Binder mutations at the interface with a DUF433 domain-containing protein

The target was a DUF433 domain-containing protein from Cyanobacteriota.

Target sequence: MSLMSAPAKFHATSPPLRWDEAGGIRIGSSRVTLDSLLATYHNGSTPEEIAIQYPVLHLEDIYSAIAYYLNHRQEIDNYLEQRNQKAQQLRQQLTQKHNLVELRQRLLTRQSQKESGQNAPSK

Starting binder sequence: MSRFEREQEEFLEDVVDMPDPAEAFLELAKSKEGRGLLFDLLFEVFAKAIKGDREMLKELFRIKIDFEDNIDDPEKVKEAFNRFVELYKKIRSR

Every structure and binding outcome described here was predicted by computation, not measured.

1. The first trial evaluated F11Y, and the resulting binder was predicted to bind about as tightly as the reference (the best design so far, here the starting sequence). In the binder's first helix, Phe11 had packed against target Leu94, Thr95 and Leu100. Tyrosine exchanged the Leu94 packing for a hydrogen bond to its backbone, apparently an even trade, and was not retained.

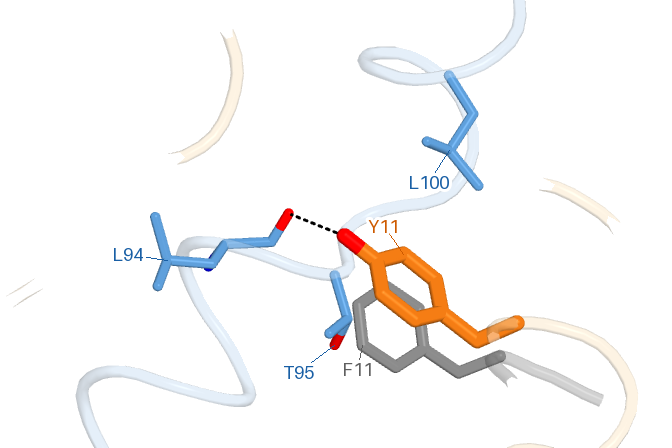
F11Y beside target Leu94, Thr95 and Leu100, with the old side chain in gray, the new in orange and target residues in blue. Each close-up shows one of several predicted models, with close polar atoms joined by dashes; the description keeps to bonds found in a majority of the models.

2. With D17A+A24P+E27H, predicted binding went down. In the reference, binder Asp17 made a backbone hydrogen bond to target Arg104, Ala24 grazed target Leu103 and Leu107, and Glu27 formed salt bridges with target Arg106 and Arg110. The variant could not be placed reliably on the target. Proline may have disturbed the second helix, but the mutations were not tested separately.

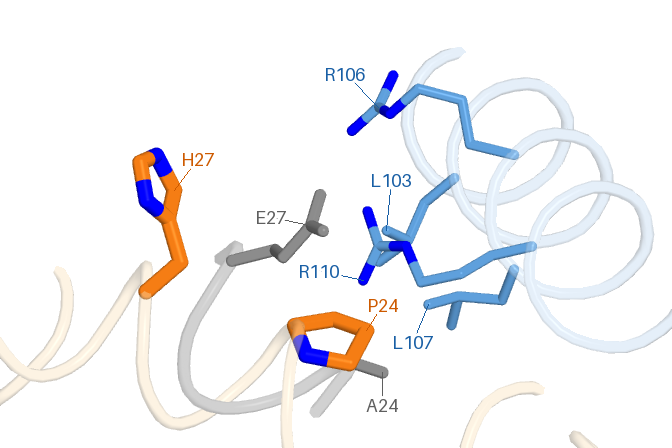
E27H and A24P, laid onto the reference's pose, near target Leu103, Arg106, Leu107 and Arg110.

3. The predicted outcome of M18L+I65M for engagement of the target was essentially no change. Binder Met18, in a loop, had packed against target Leu100, Leu103, Arg104 and Leu107; the shorter leucine reached only Arg104 and Leu107. In the fourth helix, Met65 added target Val32 and Ser36 to the Tyr54 contact of Ile65. Loss and gain may have cancelled, and neither mutation was kept.

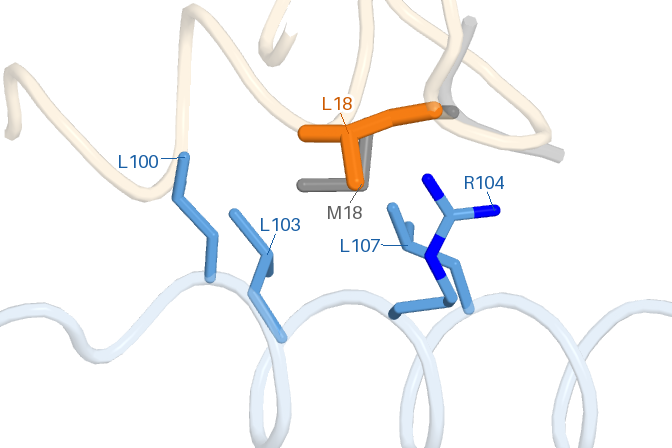
M18L among target Leu100, Leu103, Arg104 and Leu107.

4. Introducing M18Y+D69W decreased the binder's predicted affinity. Bulky rings replaced the flexible Met18, which lay among the target's leucines, and Asp69, which rested against target Arg31. Either might have been hard to accommodate, but no dependable binding arrangement emerged to test that inference.

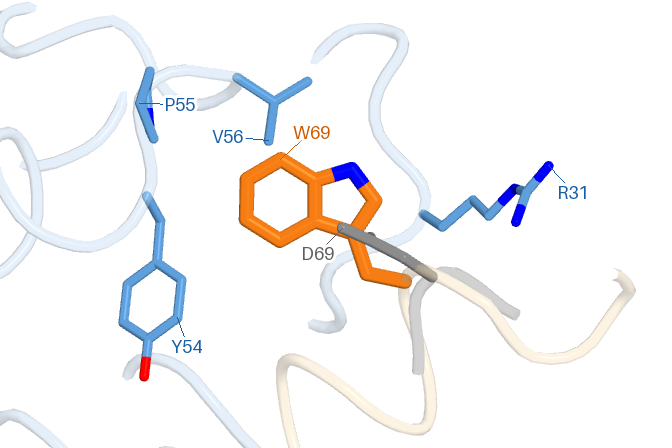
D69W near target Arg31, Tyr54, Pro55 and Val56.

5. Under L57E+E68D, interaction with the target was predicted to be favoured. In the binder's fourth helix, Leu57 had made no lasting contact, whereas Glu57 brushed target Gln53. Shortening Glu68 to aspartate replaced a hydrogen bond to target Ser36 with a backbone hydrogen bond to Arg31. Binder Phe11, Leu41 and Phe61 also gained packing, suggesting a broader adjustment in fit. This variant became the reference.

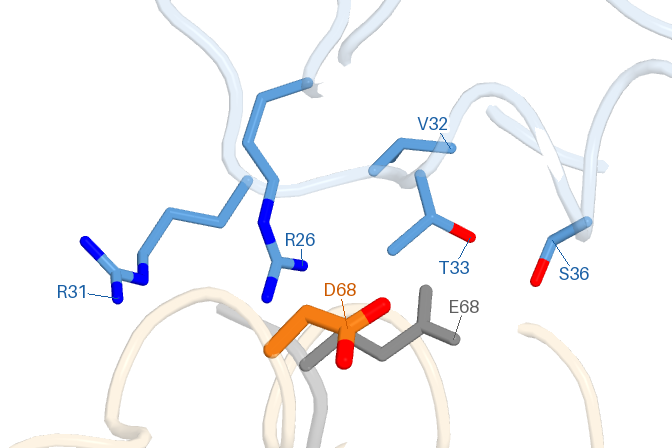
E68D near target Arg26, Arg31, Thr33 and Ser36.

6. E23P+I65Q was evaluated next and gave a looser predicted binder than the reference. Binder Glu23 had packed against target Leu107 and paired with Arg110, while Ile65 had rested on target Tyr54. The mutations removed a charge and made a hydrophobic position polar, either of which could have been costly. The variant's placement was too uncertain to assign new contacts.

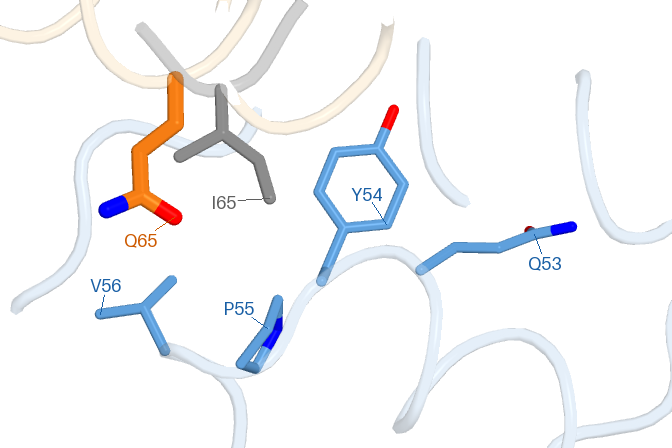
I65Q near target Gln53, Tyr54, Pro55 and Val56.

7. With E44T+A47L+I65M, computed binding went up. In the binder's third helix, leucine reached where Ala47 had not, packing against target Ala39 and Thr40 and making a backbone hydrogen bond to Asn43. Neither Glu44 nor Thr44 held a persistent contact, and Met65 only grazed target Val56, giving up the Tyr54 packing of Ile65. The added hydrophobic contact was a plausible explanation, although A47L was not isolated. All three mutations were carried forward.

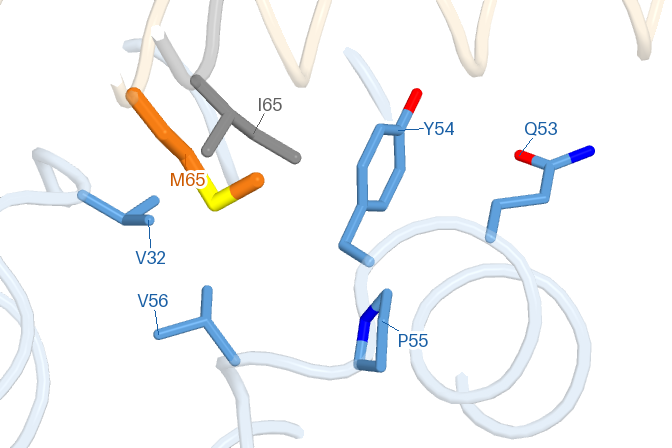
I65M near target Val32, Tyr54, Pro55 and Val56.

8. The outcome of E27R+D69V+I71F was no appreciable change in predicted engagement. Binder Arg27 kept the packing on target Leu103 but lost the salt bridges of Glu27 and brought a like charge near target Arg110, which now paired with binder Asp20 instead of Glu23. Val69 abandoned the salt bridge of Asp69 with target Arg31 and packed on Val56, while Phe71 rested on Arg31, which Ile71 had only skimmed. New packing may have offset poorer charge pairing. The reference stood.

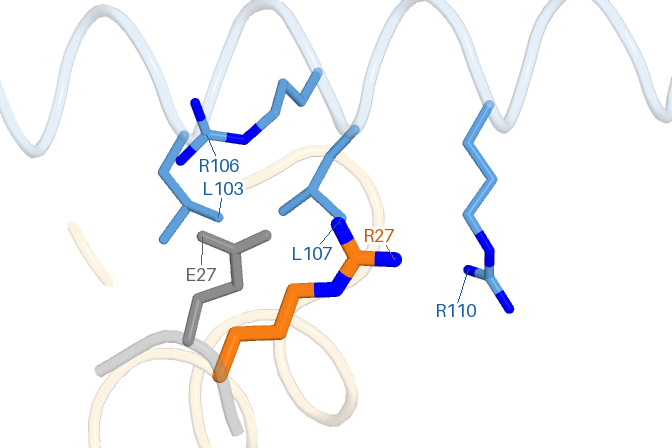
E27R beside target Leu103, Arg106, Leu107 and Arg110.

9. Introducing R54F+E57R+F61Q into the binder's fourth helix lowered its predicted affinity. Phe54 could not maintain the salt bridge from Arg54 to target Glu49, and Arg57, like Glu57, made only glancing contacts. Phe61 had packed against target Val32 and Tyr54; glutamine engaged only Tyr54, adding a hydrogen bond. The lost charge pair and reduced hydrophobic contact may both have contributed.

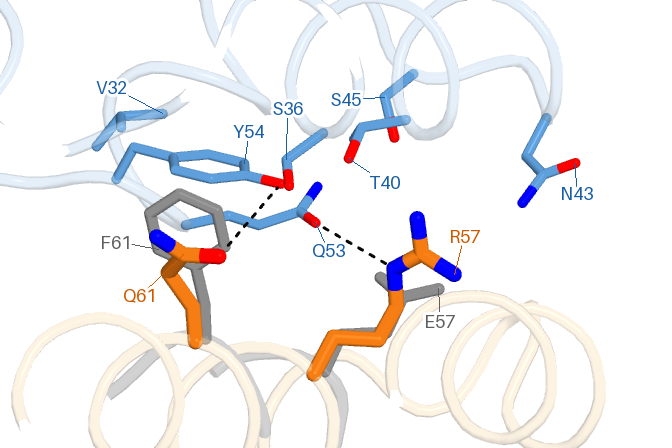
F61Q and E57R near target Val32, Asn43, Ser45, Gln53 and Tyr54.

10. Under D14N, the modelled interaction was largely unaffected. Asparagine in the binder's first helix packed against target Leu100 as the similarly sized aspartate had, suggesting that this contact did not require a charge. Asp14 was kept.

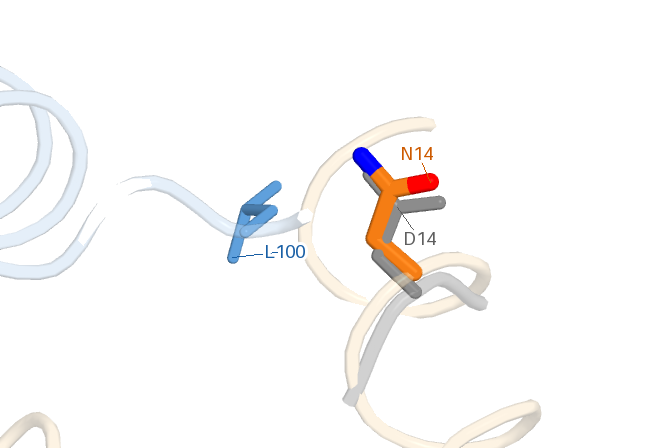
D14N beside target Leu100.

11. F61I was then evaluated, and the result was predicted to bind far more tightly than the reference. Binder Phe61 had contacted target Val32 and Tyr54, whereas isoleucine packed against Gln53 and Tyr54. The compact, β-branched side chain may have let the fourth helix seat better, and the distant binder Phe4 also gained contact with target Gln88. As the only mutation, F61I accounted for the gain, and it entered the reference.

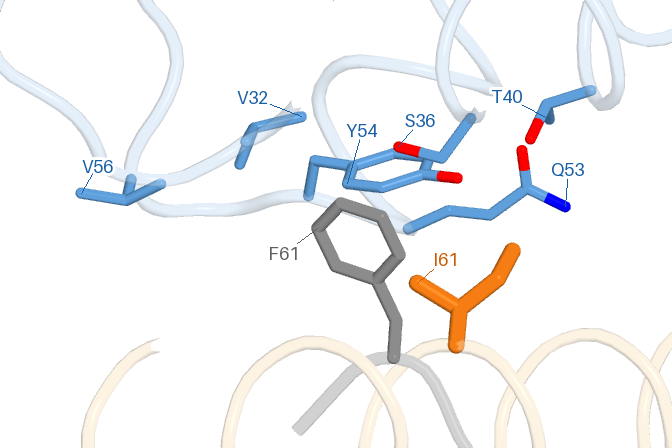
F61I near target Val32, Thr40, Gln53 and Tyr54.

12. With K51I, predicted binding fell sharply. Lys51, in the loop before the binder's fourth helix, had packed against target Asn43, which isoleucine scarcely reached. A long, flexible side chain with a polar tip may suit this polar site better, although the contacts alone did not explain so large a loss. Lys51 was retained.

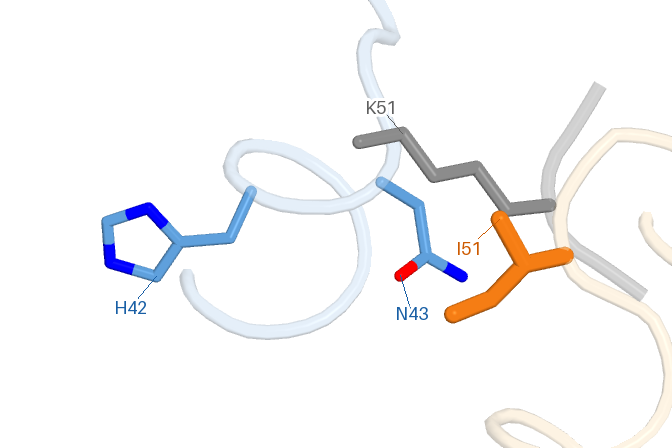
K51I beside target His42 and Asn43.

13. The predicted outcome of M18G+L38N was a loss of engagement. Glycine gave up the packing of binder Met18 against the target's leucines and only brushed Arg104. In the third helix, Asn38 hydrogen-bonded to target Arg91 in place of the packing of Leu38 on Leu90 and Arg91. Binder Glu7 also lost its salt bridge to Arg91, and Asp17 its backbone hydrogen bond to target Arg104. The new polar contact apparently could not compensate.

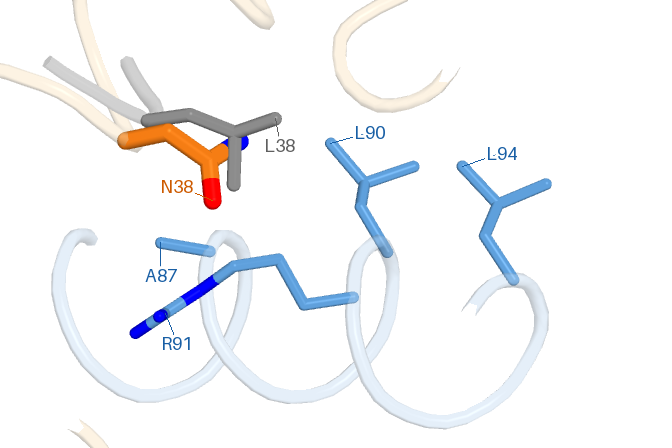
L38N near target Ala87, Leu90, Arg91 and Leu94.

14. Introducing E7L+I61L greatly decreased predicted affinity. In the binder's first helix, Leu7 could not form the salt bridge of Glu7 with target Arg91. Leu61 kept target Tyr54 but lost Gln53, and binder Leu47 lost its contacts with target Asn43. Since leucine and isoleucine differ only in branching, shape may matter at position 61, but the missing charge could equally have been responsible.

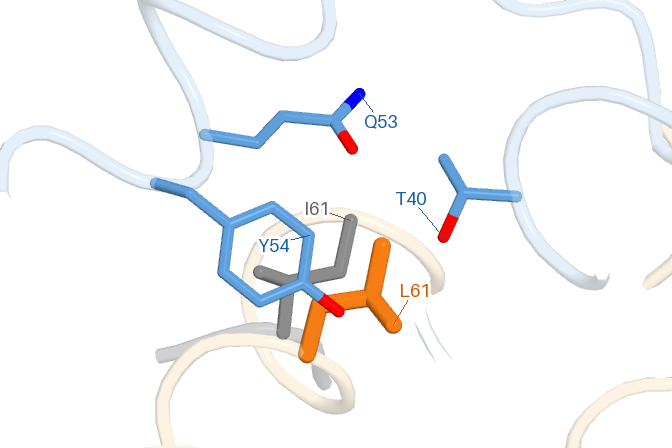
I61L near target Thr40, Gln53 and Tyr54.

15. Under F4E+Q8T, the computed interaction was favoured. Near the start of the binder's first helix, Glu4 preserved the packing of Phe4 on target Gln88 and added a hydrogen bond to Asn84. Thr8 hydrogen-bonded to Gln88, which Gln8 had only approached. Both mutations appeared to suit this amide-bearing surface, and they were carried forward together.

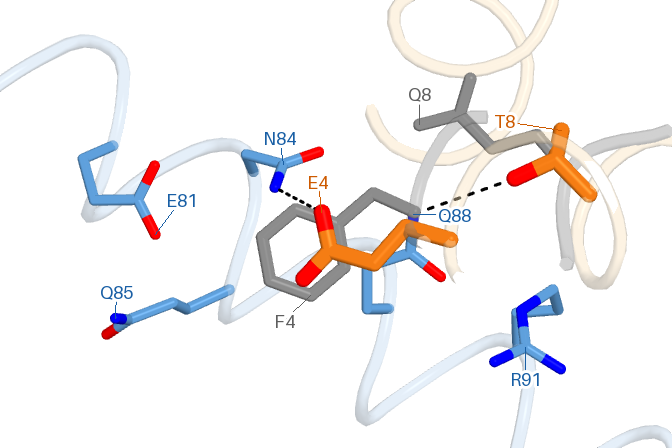
F4E and Q8T near target Asn84, Gln85, Gln88 and Arg91.

16. D14I+I61F was evaluated and gave a far looser predicted binder than the reference. Binder Ile14 packed against target Leu100 as Asp14 had. The restored Phe61 contacted target Thr40 and Tyr54 instead of Gln53 and Tyr54, while binder Leu47 lost its packing on Thr40 and its hydrogen bond to target Asn43. The ring may have crowded Leu47, consistent with trial 11, though a contribution from D14I could not be excluded.

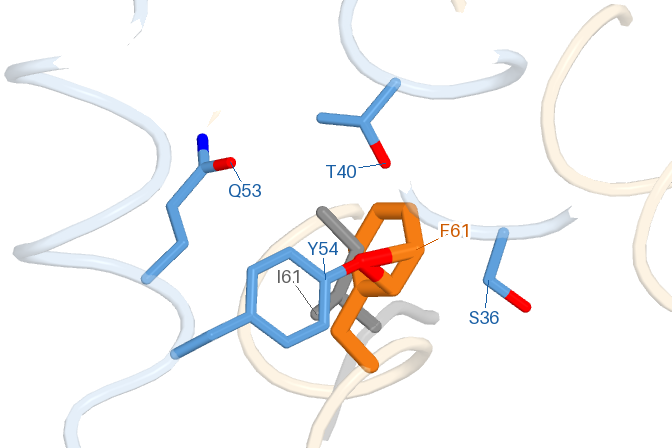
I61F near target Ser36, Thr40, Gln53 and Tyr54.

The best design was that of trial 15, carrying F4E+Q8T+E44T+A47L+L57E+F61I+I65M+E68D. Its interface was modelled with confidence, and it was predicted to bind far better than the starting design.

Final binder sequence: MSREERETEEFLEDVVDMPDPAEAFLELAKSKEGRGLLFDLLFTVFLKAIKGDREMEKELIRIKMDFDDNIDDPEKVKEAFNRFVELYKKIRSR

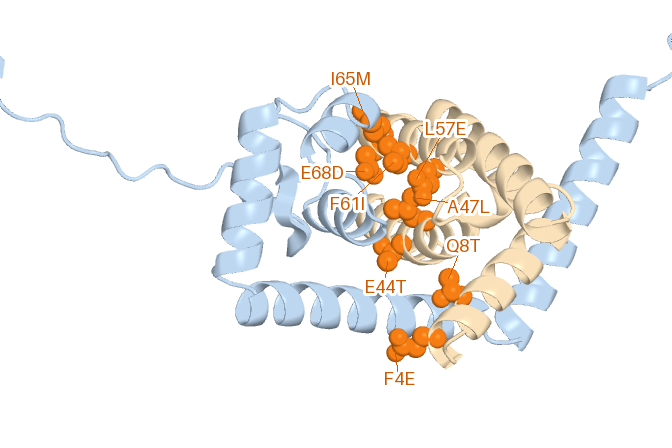
The final complex, with the target in pale blue, the binder in pale orange and side chains that differ from the start as orange spheres.

The clearest preferences in the predictions were for binder Ile61 against target Gln53 and Tyr54, and binder Lys51 against target Asn43. Evidence from combined mutations also favoured hydrophobic side chains at binder positions 18, 38, 47 and 65, facing the target's Leu100–Leu107 stretch, Leu90, Ala39 and Thr40, and Tyr54–Val56, respectively. Polar surfaces appeared to favour complementary partners: binder Glu4 and Thr8 for target Asn84 and Gln88, binder Glu7 for target Arg91, and binder Arg54 for target Glu49. Binder Glu57 and Asp68 were favoured as a pair, ultimately hydrogen-bonding to target Asn43 and Arg31. Binder Glu23 and Glu27 paired with target Arg110, although Arg27 was tolerated alongside other changes, and Tyr11 and Asn14 were each neutral.

The predictions argued most directly against phenylalanine at binder position 61 and isoleucine at 51. Less certainly, they disfavoured proline in the second helix, glycine or tyrosine at 18, leucine or glutamine at 61, and removal of the charges facing target Arg91 and Glu49.